# Designing a minibinder against a colicin immunity domain protein

The target was a colicin immunity domain-containing protein from Natrialbaceae.

Target sequence: MTEQPVLSKYQEMIRGYLEGEISAPEFSLNYLQEFKGETMTMSDNTYDILQDLFRKADAYCEDPELREKTSDGIGEAELRKAAIDASNKLDRRLEEIE

Starting minibinder: MEEKVRELLEAEESKGYTIEPGKISGFPAYYVYDSNGKLALLIQFDPEFGNTQNVQFKDPKTGLWSIQNLTEEEIEELIEYLFQ

Computed backbone of the complex, before any changes:
């Protein structure tokens, strides 16, 4: 199983956001770009974790006025919660394959 | 490209697949679920990608997910492969 580099890469990106190294707009953009360009194959469990976060990052809208105009827009609180949930799940995946 | 791919996907509904339209970044996307309700294919149509589009699919031979940027012809071939 060669998923460890993929899991570590996204965990580092998430950690940088959660620890304040990058902003929410930077994280959402970087995450969307990285996941769309992913070249590694993934198991169902890994894909589910990353795709769930992808959907939240795509829904994130920094501008509260634009957010109110969309039915699915989310703010930073919900993005941060999604990132925390993904980080915990990625930690568990990494422990399973070490 | 989108209309042709949508028609091909809709032809597979008789085999028990469900096609759910949506949007990613404001552009059309299609989520295809198998008869067990599990996602099997996701295609995003983004005009900035030119003649390829982002495709995410589970390969039935390996059980692994792949993400690729494919032309319309490659998407048509993939659909035939996935939904035999």
């Amino acid at each position: 199983m060669t998923e460890q580099p993929v899991l570590s890469k996204y965990q580092e990106m998430i950690r940088g956001y959660l620890e304040g190294e990058i902003s929410a707009p930077e994280f959402s953009l970087n995450y969307l770009q990285e996941f769309k360009g992913e070249t590694m194959t993934m198991s169902d469990n890994t894909y589910d974790i990353l795709q769930d976060l992808f959907r939240k990052a795509d829904a994130y809208c920094e501008d509260p006025e634009l957010r109110e105009k969309t039915s699915d827009g989310i703010g930073e609180a919900e993005l941060r919660k999604a990132a925390i949930d993904a980080s915990n799940k990625l930690d568990r995946r990494l422990e399973e394959i070490e | 490209m989108e209309e042709k791919v949508r028609e091909l996907l809709e032809a597979e509904e008789s085999k028990g697949y469900t096609i759910e339209p949506g949007k990613i970044s404001g552009f059309p996307a299609y989520y295809v679920y198998d008869s067990n309700g599990k996602l099997a294919l996701l295609i995003q149509f983004d005009p900035e990608f030119g003649n390829t589009q982002n495709v995410q699919f589970k390969d039935p031979k390996t059980g692994l997910w792949s993400i690729q940027n494919l032309t319309e012809e490659e998407i048509e071939e993939l659909i035939e492969y996935l939904f035999q």

All structures and binding effects described here were computed rather than measured, and they may be mistaken.

## Round 1: K38Y, Q56Y and S66N

Binder Lys38, in a loop, formed a salt bridge with target Asp48. Gln56, on the binder's fourth strand, hydrogen-bonded to target Tyr47 and lay against it, while Ser66, on the fifth, only grazed target Thr41.

The triple variant underperformed the starting design by a wide margin in silico and was dropped. It could not be placed reliably on the target. Losing the charge pair or crowding Tyr47 with a second ring could have been responsible, but the substitutions were not tested separately.

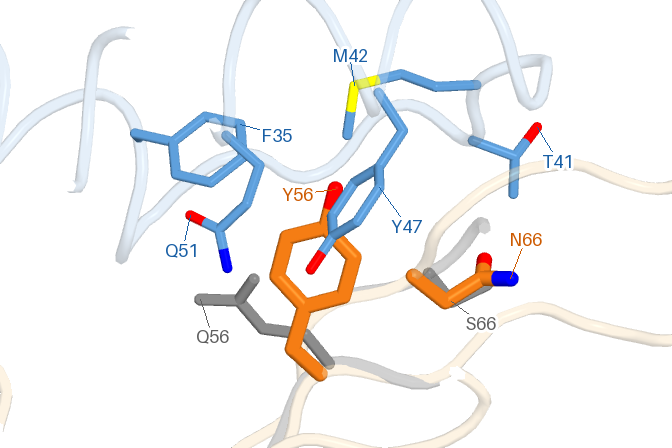
Q56Y and S66N overlaid on the earlier pose near target Thr41, Tyr47 and Gln51, with old side chains in gray, new ones in orange and target residues in blue. These views use one predicted model apiece and draw its polar contacts as dashes; the discussion ignores those that don't recur across predictions.

## Round 2: L42V

Leu42, on the binder's third strand, made only glancing contact with target Tyr47 and Gln51.

Predicted binding was essentially unchanged, so the starting design stayed. Valine brushed the same residues, and binder Tyr33 picked up a hydrogen bond to target Arg55 without evident benefit. A side chain this lightly engaged probably had little to lose by being shortened.

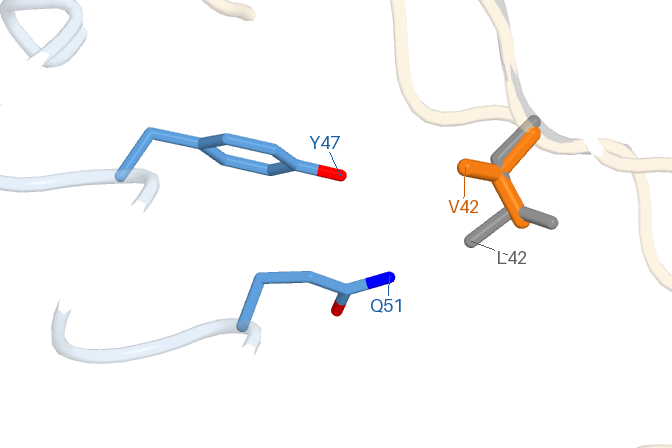
L42V beside target Tyr47 and Gln51.

## Round 3: L39F, Q44F and F49M

The binder's loop residue Leu39 rested on target Tyr47. Gln44, on the third strand, hydrogen-bonded to target Lys36, which binder Phe49 just reached from another loop.

The variant scored about level with the starting design and was not kept. Phe39 still lay against Tyr47, and Phe44 traded the hydrogen bond for packing with target Lys36 and Phe54. Met49 made no lasting contact, and binder Tyr31 left target Arg55. The gains and losses may have cancelled, or each may have been small.

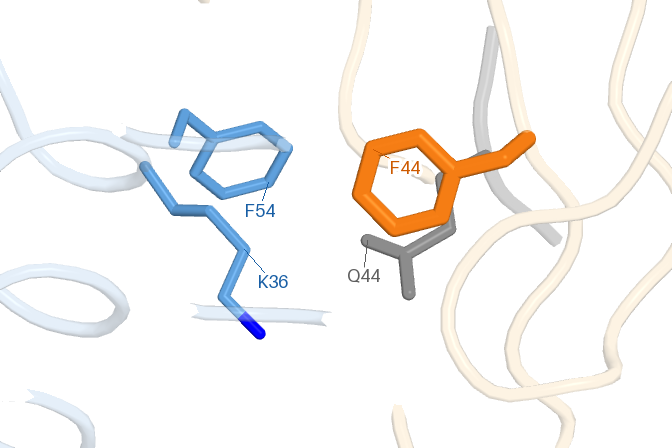
Q44F with target Lys36 and Phe54.

## Round 4: Y31A and L64V

Tyr31, on the binder's second strand, leaned on target Arg55. Leu64, on the fifth, covered Thr41 and Met42 in a target loop.

The pair made no real difference in silico, and neither substitution was carried forward. Ala31 had no persistent contact with the target, while Val64 kept Thr41 and exchanged Met42 for target Met1. That a whole aromatic ring could go at no net cost suggested that the Arg55 contact was peripheral.

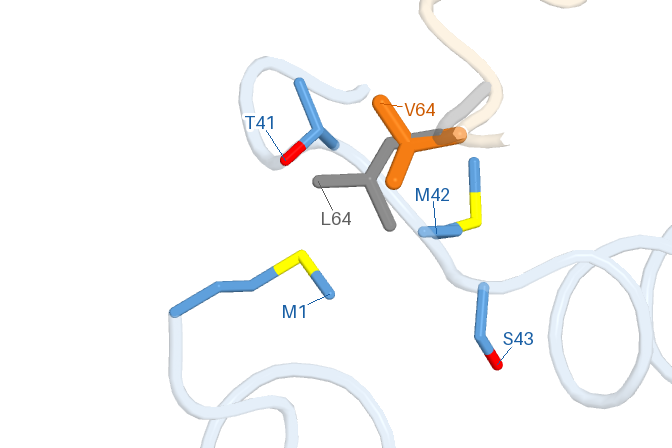
L64V among target Met1, Thr41, Met42 and Ser43.

## Round 5: I24Y

Ile24, on the binder's first strand, sat against Phe54 on a target helix.

With tyrosine there, the binder was predicted to bind more tightly, and this became the best design so far. Tyr24 kept the Phe54 contact, extended to target Lys36 and Gln51, and hydrogen-bonded to Gln51. Its neighbor Ser25 gave up hydrogen bonding with target Asp58, instead bonding to Lys36 and touching Phe54. Binder Tyr31 lost its contact with target Arg55.

Tyrosine probably suited this partly polar patch because it offered a broad ring for packing and a hydroxyl for hydrogen bonding, which isoleucine lacks.

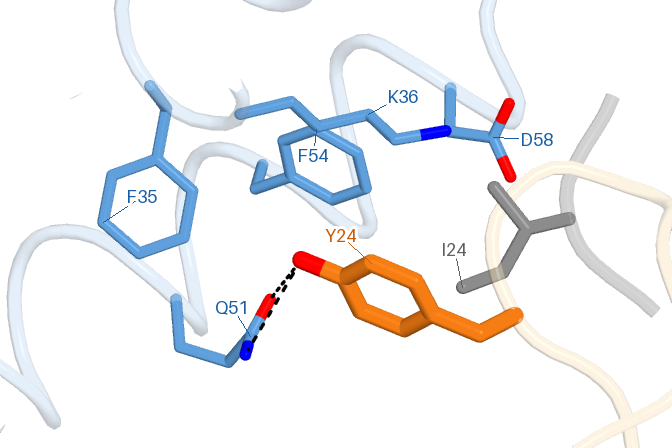
I24Y with target Phe35, Lys36, Gln51, Phe54 and Asp58.

## Round 6: N54E and W65L

Asn54, on the binder's fourth strand, lay against target Lys36 and hydrogen-bonded to its backbone. Trp65, on the fifth, paired backbone to backbone with target Met42, hydrogen-bonded to target Asp44, and packed against Asp44 and Tyr47.

This combination was computed to be highly unfavorable, gave no dependable complex, and was discarded. Glutamate lacks asparagine's side-chain hydrogen-bond donor, and leucine has neither the breadth nor the NH of tryptophan's indole ring. Either loss could have been decisive.

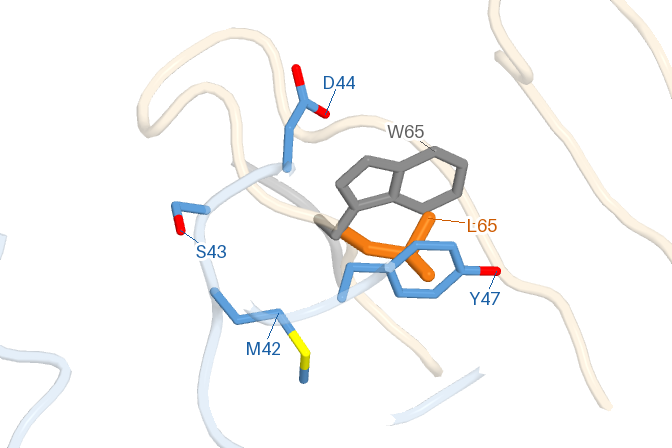
W65L superimposed on the earlier pose, with target Met42, Ser43, Asp44 and Tyr47.

## Round 7: W65R

Here binder Trp65 alone was replaced, at its site beside target Met42, Asp44 and Tyr47.

Predicted binding was sharply reduced, and tryptophan stayed. The modelling found no convincing way to dock the variant. Arginine could in principle pair with Asp44, and its backbone could still bond to Met42, so the result pointed to the indole itself. A flexible, charged chain was probably a poor substitute for that rigid, flat surface.

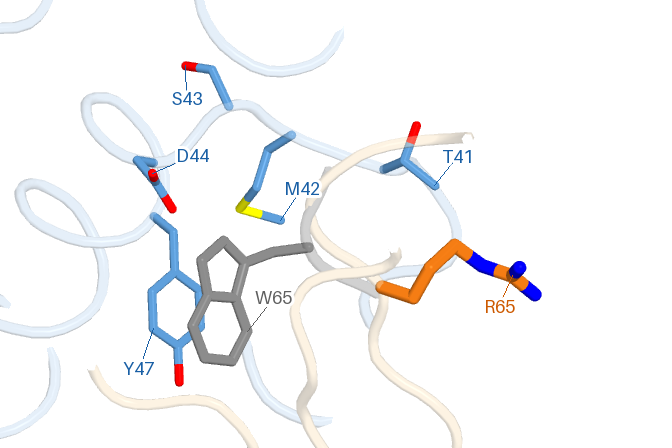
W65R laid onto the earlier pose, near target Met42, Asp44 and Tyr47.

## Round 8: K58H and W65F

Both binder positions faced target Asp44. Lys58, on the fourth strand, lay against it and formed a salt bridge, while Trp65 hydrogen-bonded to it and also contacted target Tyr47.

The variant was far inferior by the score, had no well-defined binding mode, and was set aside. Histidine is mostly uncharged at neutral pH and phenylalanine has no ring NH, so Asp44 may have lost its polar partners together. Keeping an aromatic ring at position 65 was not enough in this combination.

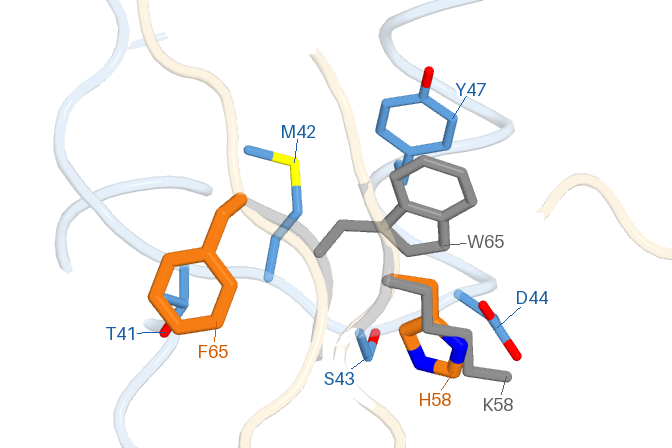
K58H and W65F overlaid on the earlier pose, around target Met42, Asp44 and Tyr47.

## Round 9: Q56L and W65V

Binder Gln56 now hydrogen-bonded to both Tyr47 and Gln51 of the target. It also packed against the Tyr47 ring, as did binder Trp65.

The double variant was predicted to bind much more weakly and was not retained. Its position on the target was uncertain. Neither new side chain can hydrogen-bond, and valine is far smaller than tryptophan, so Tyr47 probably lost both polar and nonpolar support. The share due to Q56L could not be separated out.

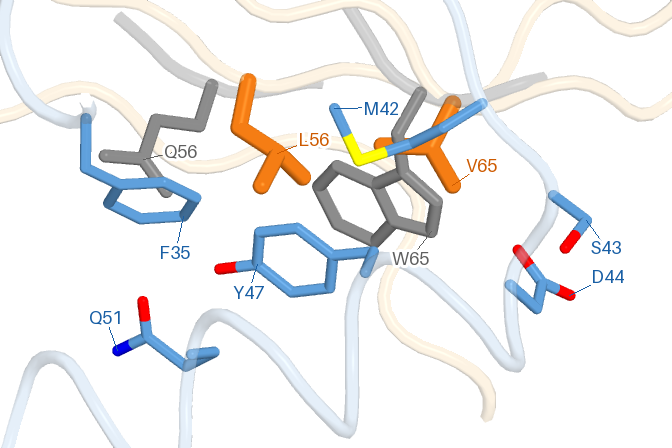
Q56L and W65V with target Met42, Asp44, Tyr47 and Gln51.

## Round 10: Q44F

This substitution from round 3 was now made alone, in the Tyr24 design, where binder Gln44 still hydrogen-bonded to target Lys36.

It was computed to be roughly neutral, and the best design so far stood. Phe44 packed against Lys36, but binder Tyr24, Asn54 and Ile67 all stopped doing so. The ring seemed to redistribute the contacts around the lysine rather than add to them.

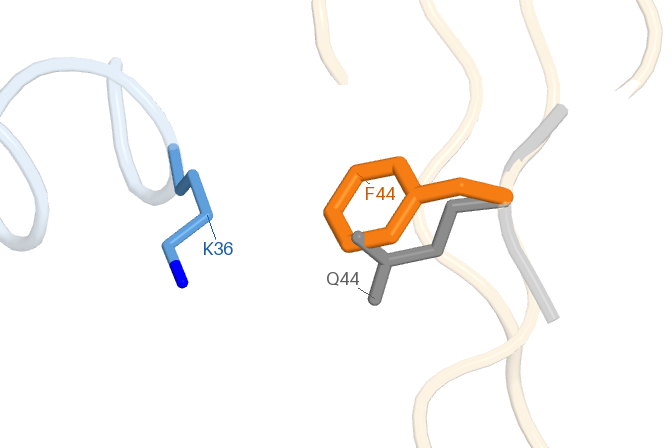
Q44F next to target Lys36.

## Round 11: Q44F and Q53Y

The replacement of binder Gln44, the hydrogen-bond partner of target Lys36, was paired with one at Gln53, a fourth-strand residue with no stable target contact.

Together they outperformed the best design so far in silico, and both were carried forward. Tyr53 did not engage the target either, and Phe44 only skimmed Lys36. Binder Tyr24, Asn54 and Ile67 again lost their packing with that lysine. This time, however, binder Asp46 formed a salt bridge with it, and binder Phe49 settled against target Lys36 and Gly37.

Since Q44F alone had been neutral, Tyr53 appeared to matter, by itself or in concert with Phe44. It may have acted indirectly, by positioning the segment that carries Asp46 and Phe49.

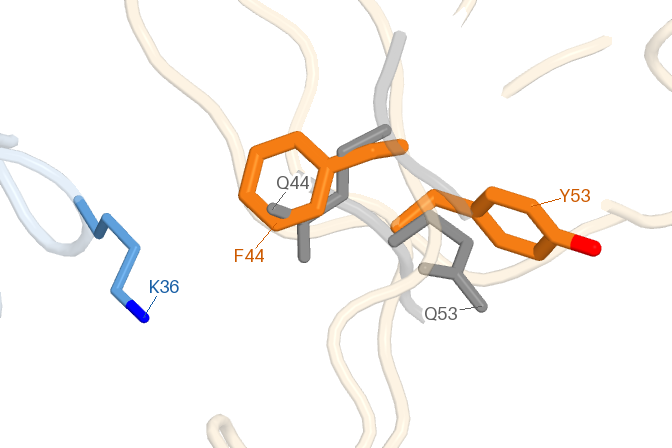
Q44F and Q53Y shown with target Lys36.

## Round 12: W65R

Arginine was tried at binder position 65 in the updated design, where Trp65 packed against target Met42, Asp44 and Tyr47 and hydrogen-bonded as before.

The substitution was again computed to be strongly unfavorable and was rejected. No trustworthy arrangement of the complex emerged. The new contacts around target Lys36 apparently could not make up for the missing indole.

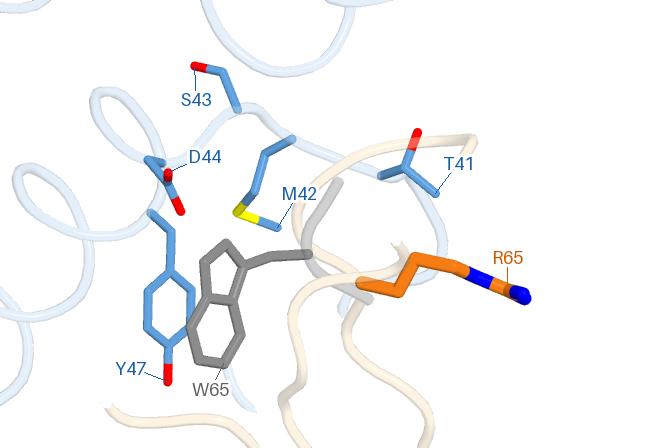
W65R placed on the earlier pose, beside target Met42, Asp44 and Tyr47.

## Round 13: Y24I, F45Y and W65R

Binder Tyr24 hydrogen-bonded to target Gln51 and lay against Gln51 and Phe54. Phe45, on the binder's third strand, had no sustained target contact, and Trp65 occupied its usual site by target Met42, Asp44 and Tyr47.

This variant badly underperformed in silico, could not be docked with any certainty, and was dropped. W65R had done as much by itself, so little could be learned about restoring Ile24 or adding a hydroxyl at position 45.

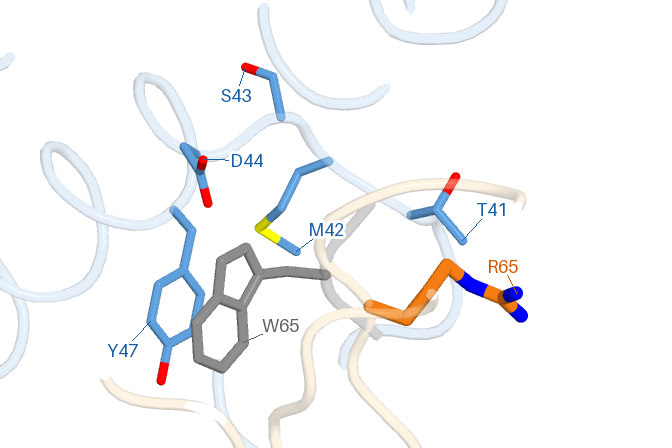
W65R superimposed on the earlier pose, with target Thr41, Met42, Ser43, Asp44 and Tyr47.

## Round 14: E2S, K61E and S66K

Glu2 and Lys61 lay in binder loops and made no regular contact with the target. Ser66, next to Trp65, only grazed target Thr41.

Predicted binding was improved, and the variant became the best design so far. Ser2 and Glu61 remained clear of the target, whereas Lys66 packed against Thr41, probably through the hydrocarbon part of its longer side chain. That was the visible gain, but the redistribution of charge may also have helped, and no single substitution could be credited.

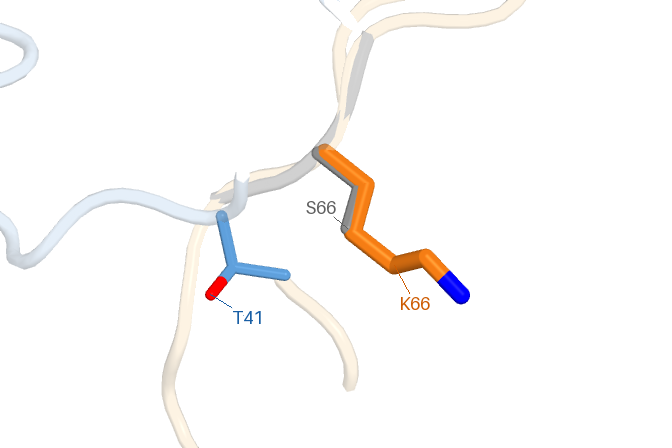
S66K beside target Thr41.

## Round 15: L64Y

Binder Leu64 was by now in contact with target Met1, Thr41 and Met42.

The tyrosine variant was neither superior nor inferior by the score, so leucine was kept. Tyr64 held on to Met42 and reached target Ser43, but let go of Met1 and Thr41. Together with the valine in round 4, this suggested a tolerant position where side chains of different sizes found comparable packing.

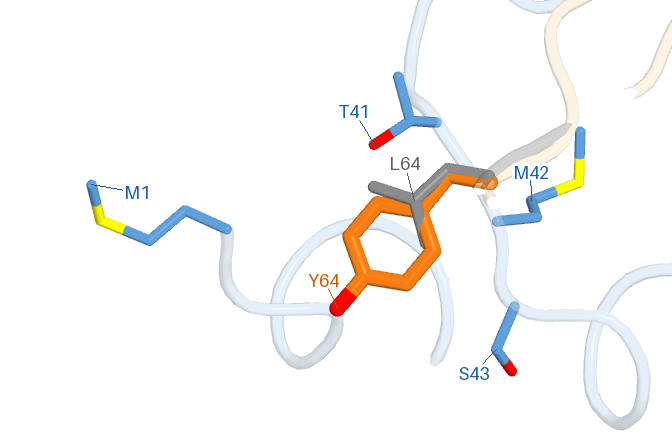
L64Y among target Met1, Thr41, Met42 and Ser43.

## Round 16: Y24W and W65L

Binder Tyr24 packed against target Gln51 and Phe54 and hydrogen-bonded to Gln51, while Trp65 engaged target Met42, Asp44 and Tyr47.

Predicted binding fell steeply, no credible complex was obtained, and both substitutions were discarded. Every variant lacking Trp65 had behaved this way, making W65L the likelier cause. Whether position 24 could accommodate tryptophan remained open.

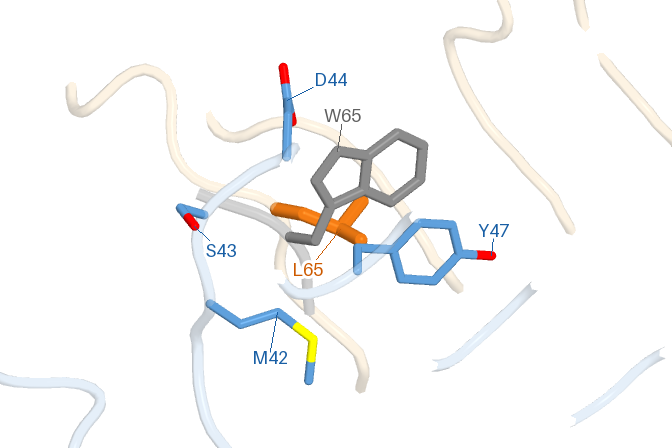
W65L with target Met42, Ser43, Asp44 and Tyr47.

## The final design

The best design overall came from round 14 and carried E2S, I24Y, Q44F, Q53Y, K61E and S66K. It was far superior to the starting design by the score, and its interface was predicted with confidence.

Final sequence: MSEKVRELLEAEESKGYTIEPGKYSGFPAYYVYDSNGKLALLIFFDPEFGNTYNVQFKDPETGLWKIQNLTEEEIEELIEYLFQ

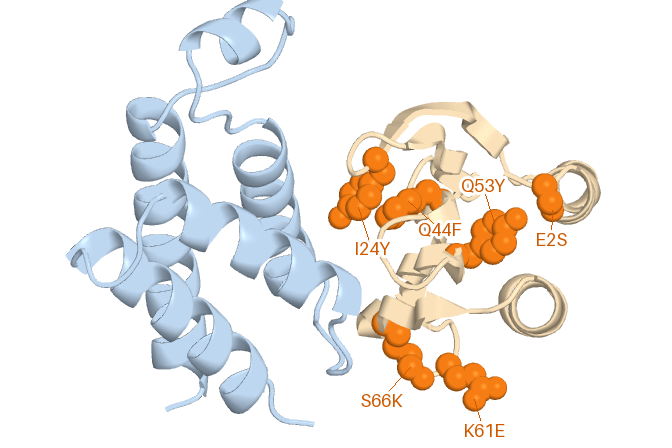
The final complex, with the target in pale blue, the binder in pale orange and the side chains that differ from the start as orange spheres.

## What this target wants from a binder

Above all, the predictions favored tryptophan at binder position 65, paired with the backbone of target Met42, hydrogen-bonded to Asp44, and packed against Met42, Asp44 and Tyr47. Arginine was strongly disfavored there. So were the variants with leucine, valine or phenylalanine, although each carried another substitution.

Around that anchor, the models favored keeping the binder's polar partners: positively charged Lys58 for target Asp44, and the amides of Gln56 for target Tyr47 and Gln51 and of Asn54 for the backbone of target Lys36. These were only ever replaced alongside other residues, so their individual importance was unproven.

At binder position 24, tyrosine was favored over isoleucine, offering a ring to target Phe54 and a hydrogen bond to Gln51. Target Lys36 was best served in the models by a mixed setting, with an acid at binder position 46, an aromatic ring at 49, and hydrogen bonds from Ser25 and Asn69. The salt bridge and ring packing appeared when Phe44 and Tyr53 were introduced together.

Along the binder's fifth strand, the top-scoring design had hydrophobic Leu64 and Ile67 against target Met42, and the long side chain of Lys66 against Thr41. Binder positions 31, 39, 42 and 64 appeared tolerant of the replacements tried. The predictions favored exploring such margins and the residues just behind the interface, while avoiding any loss of Trp65 and treating the polar contacts around it with caution.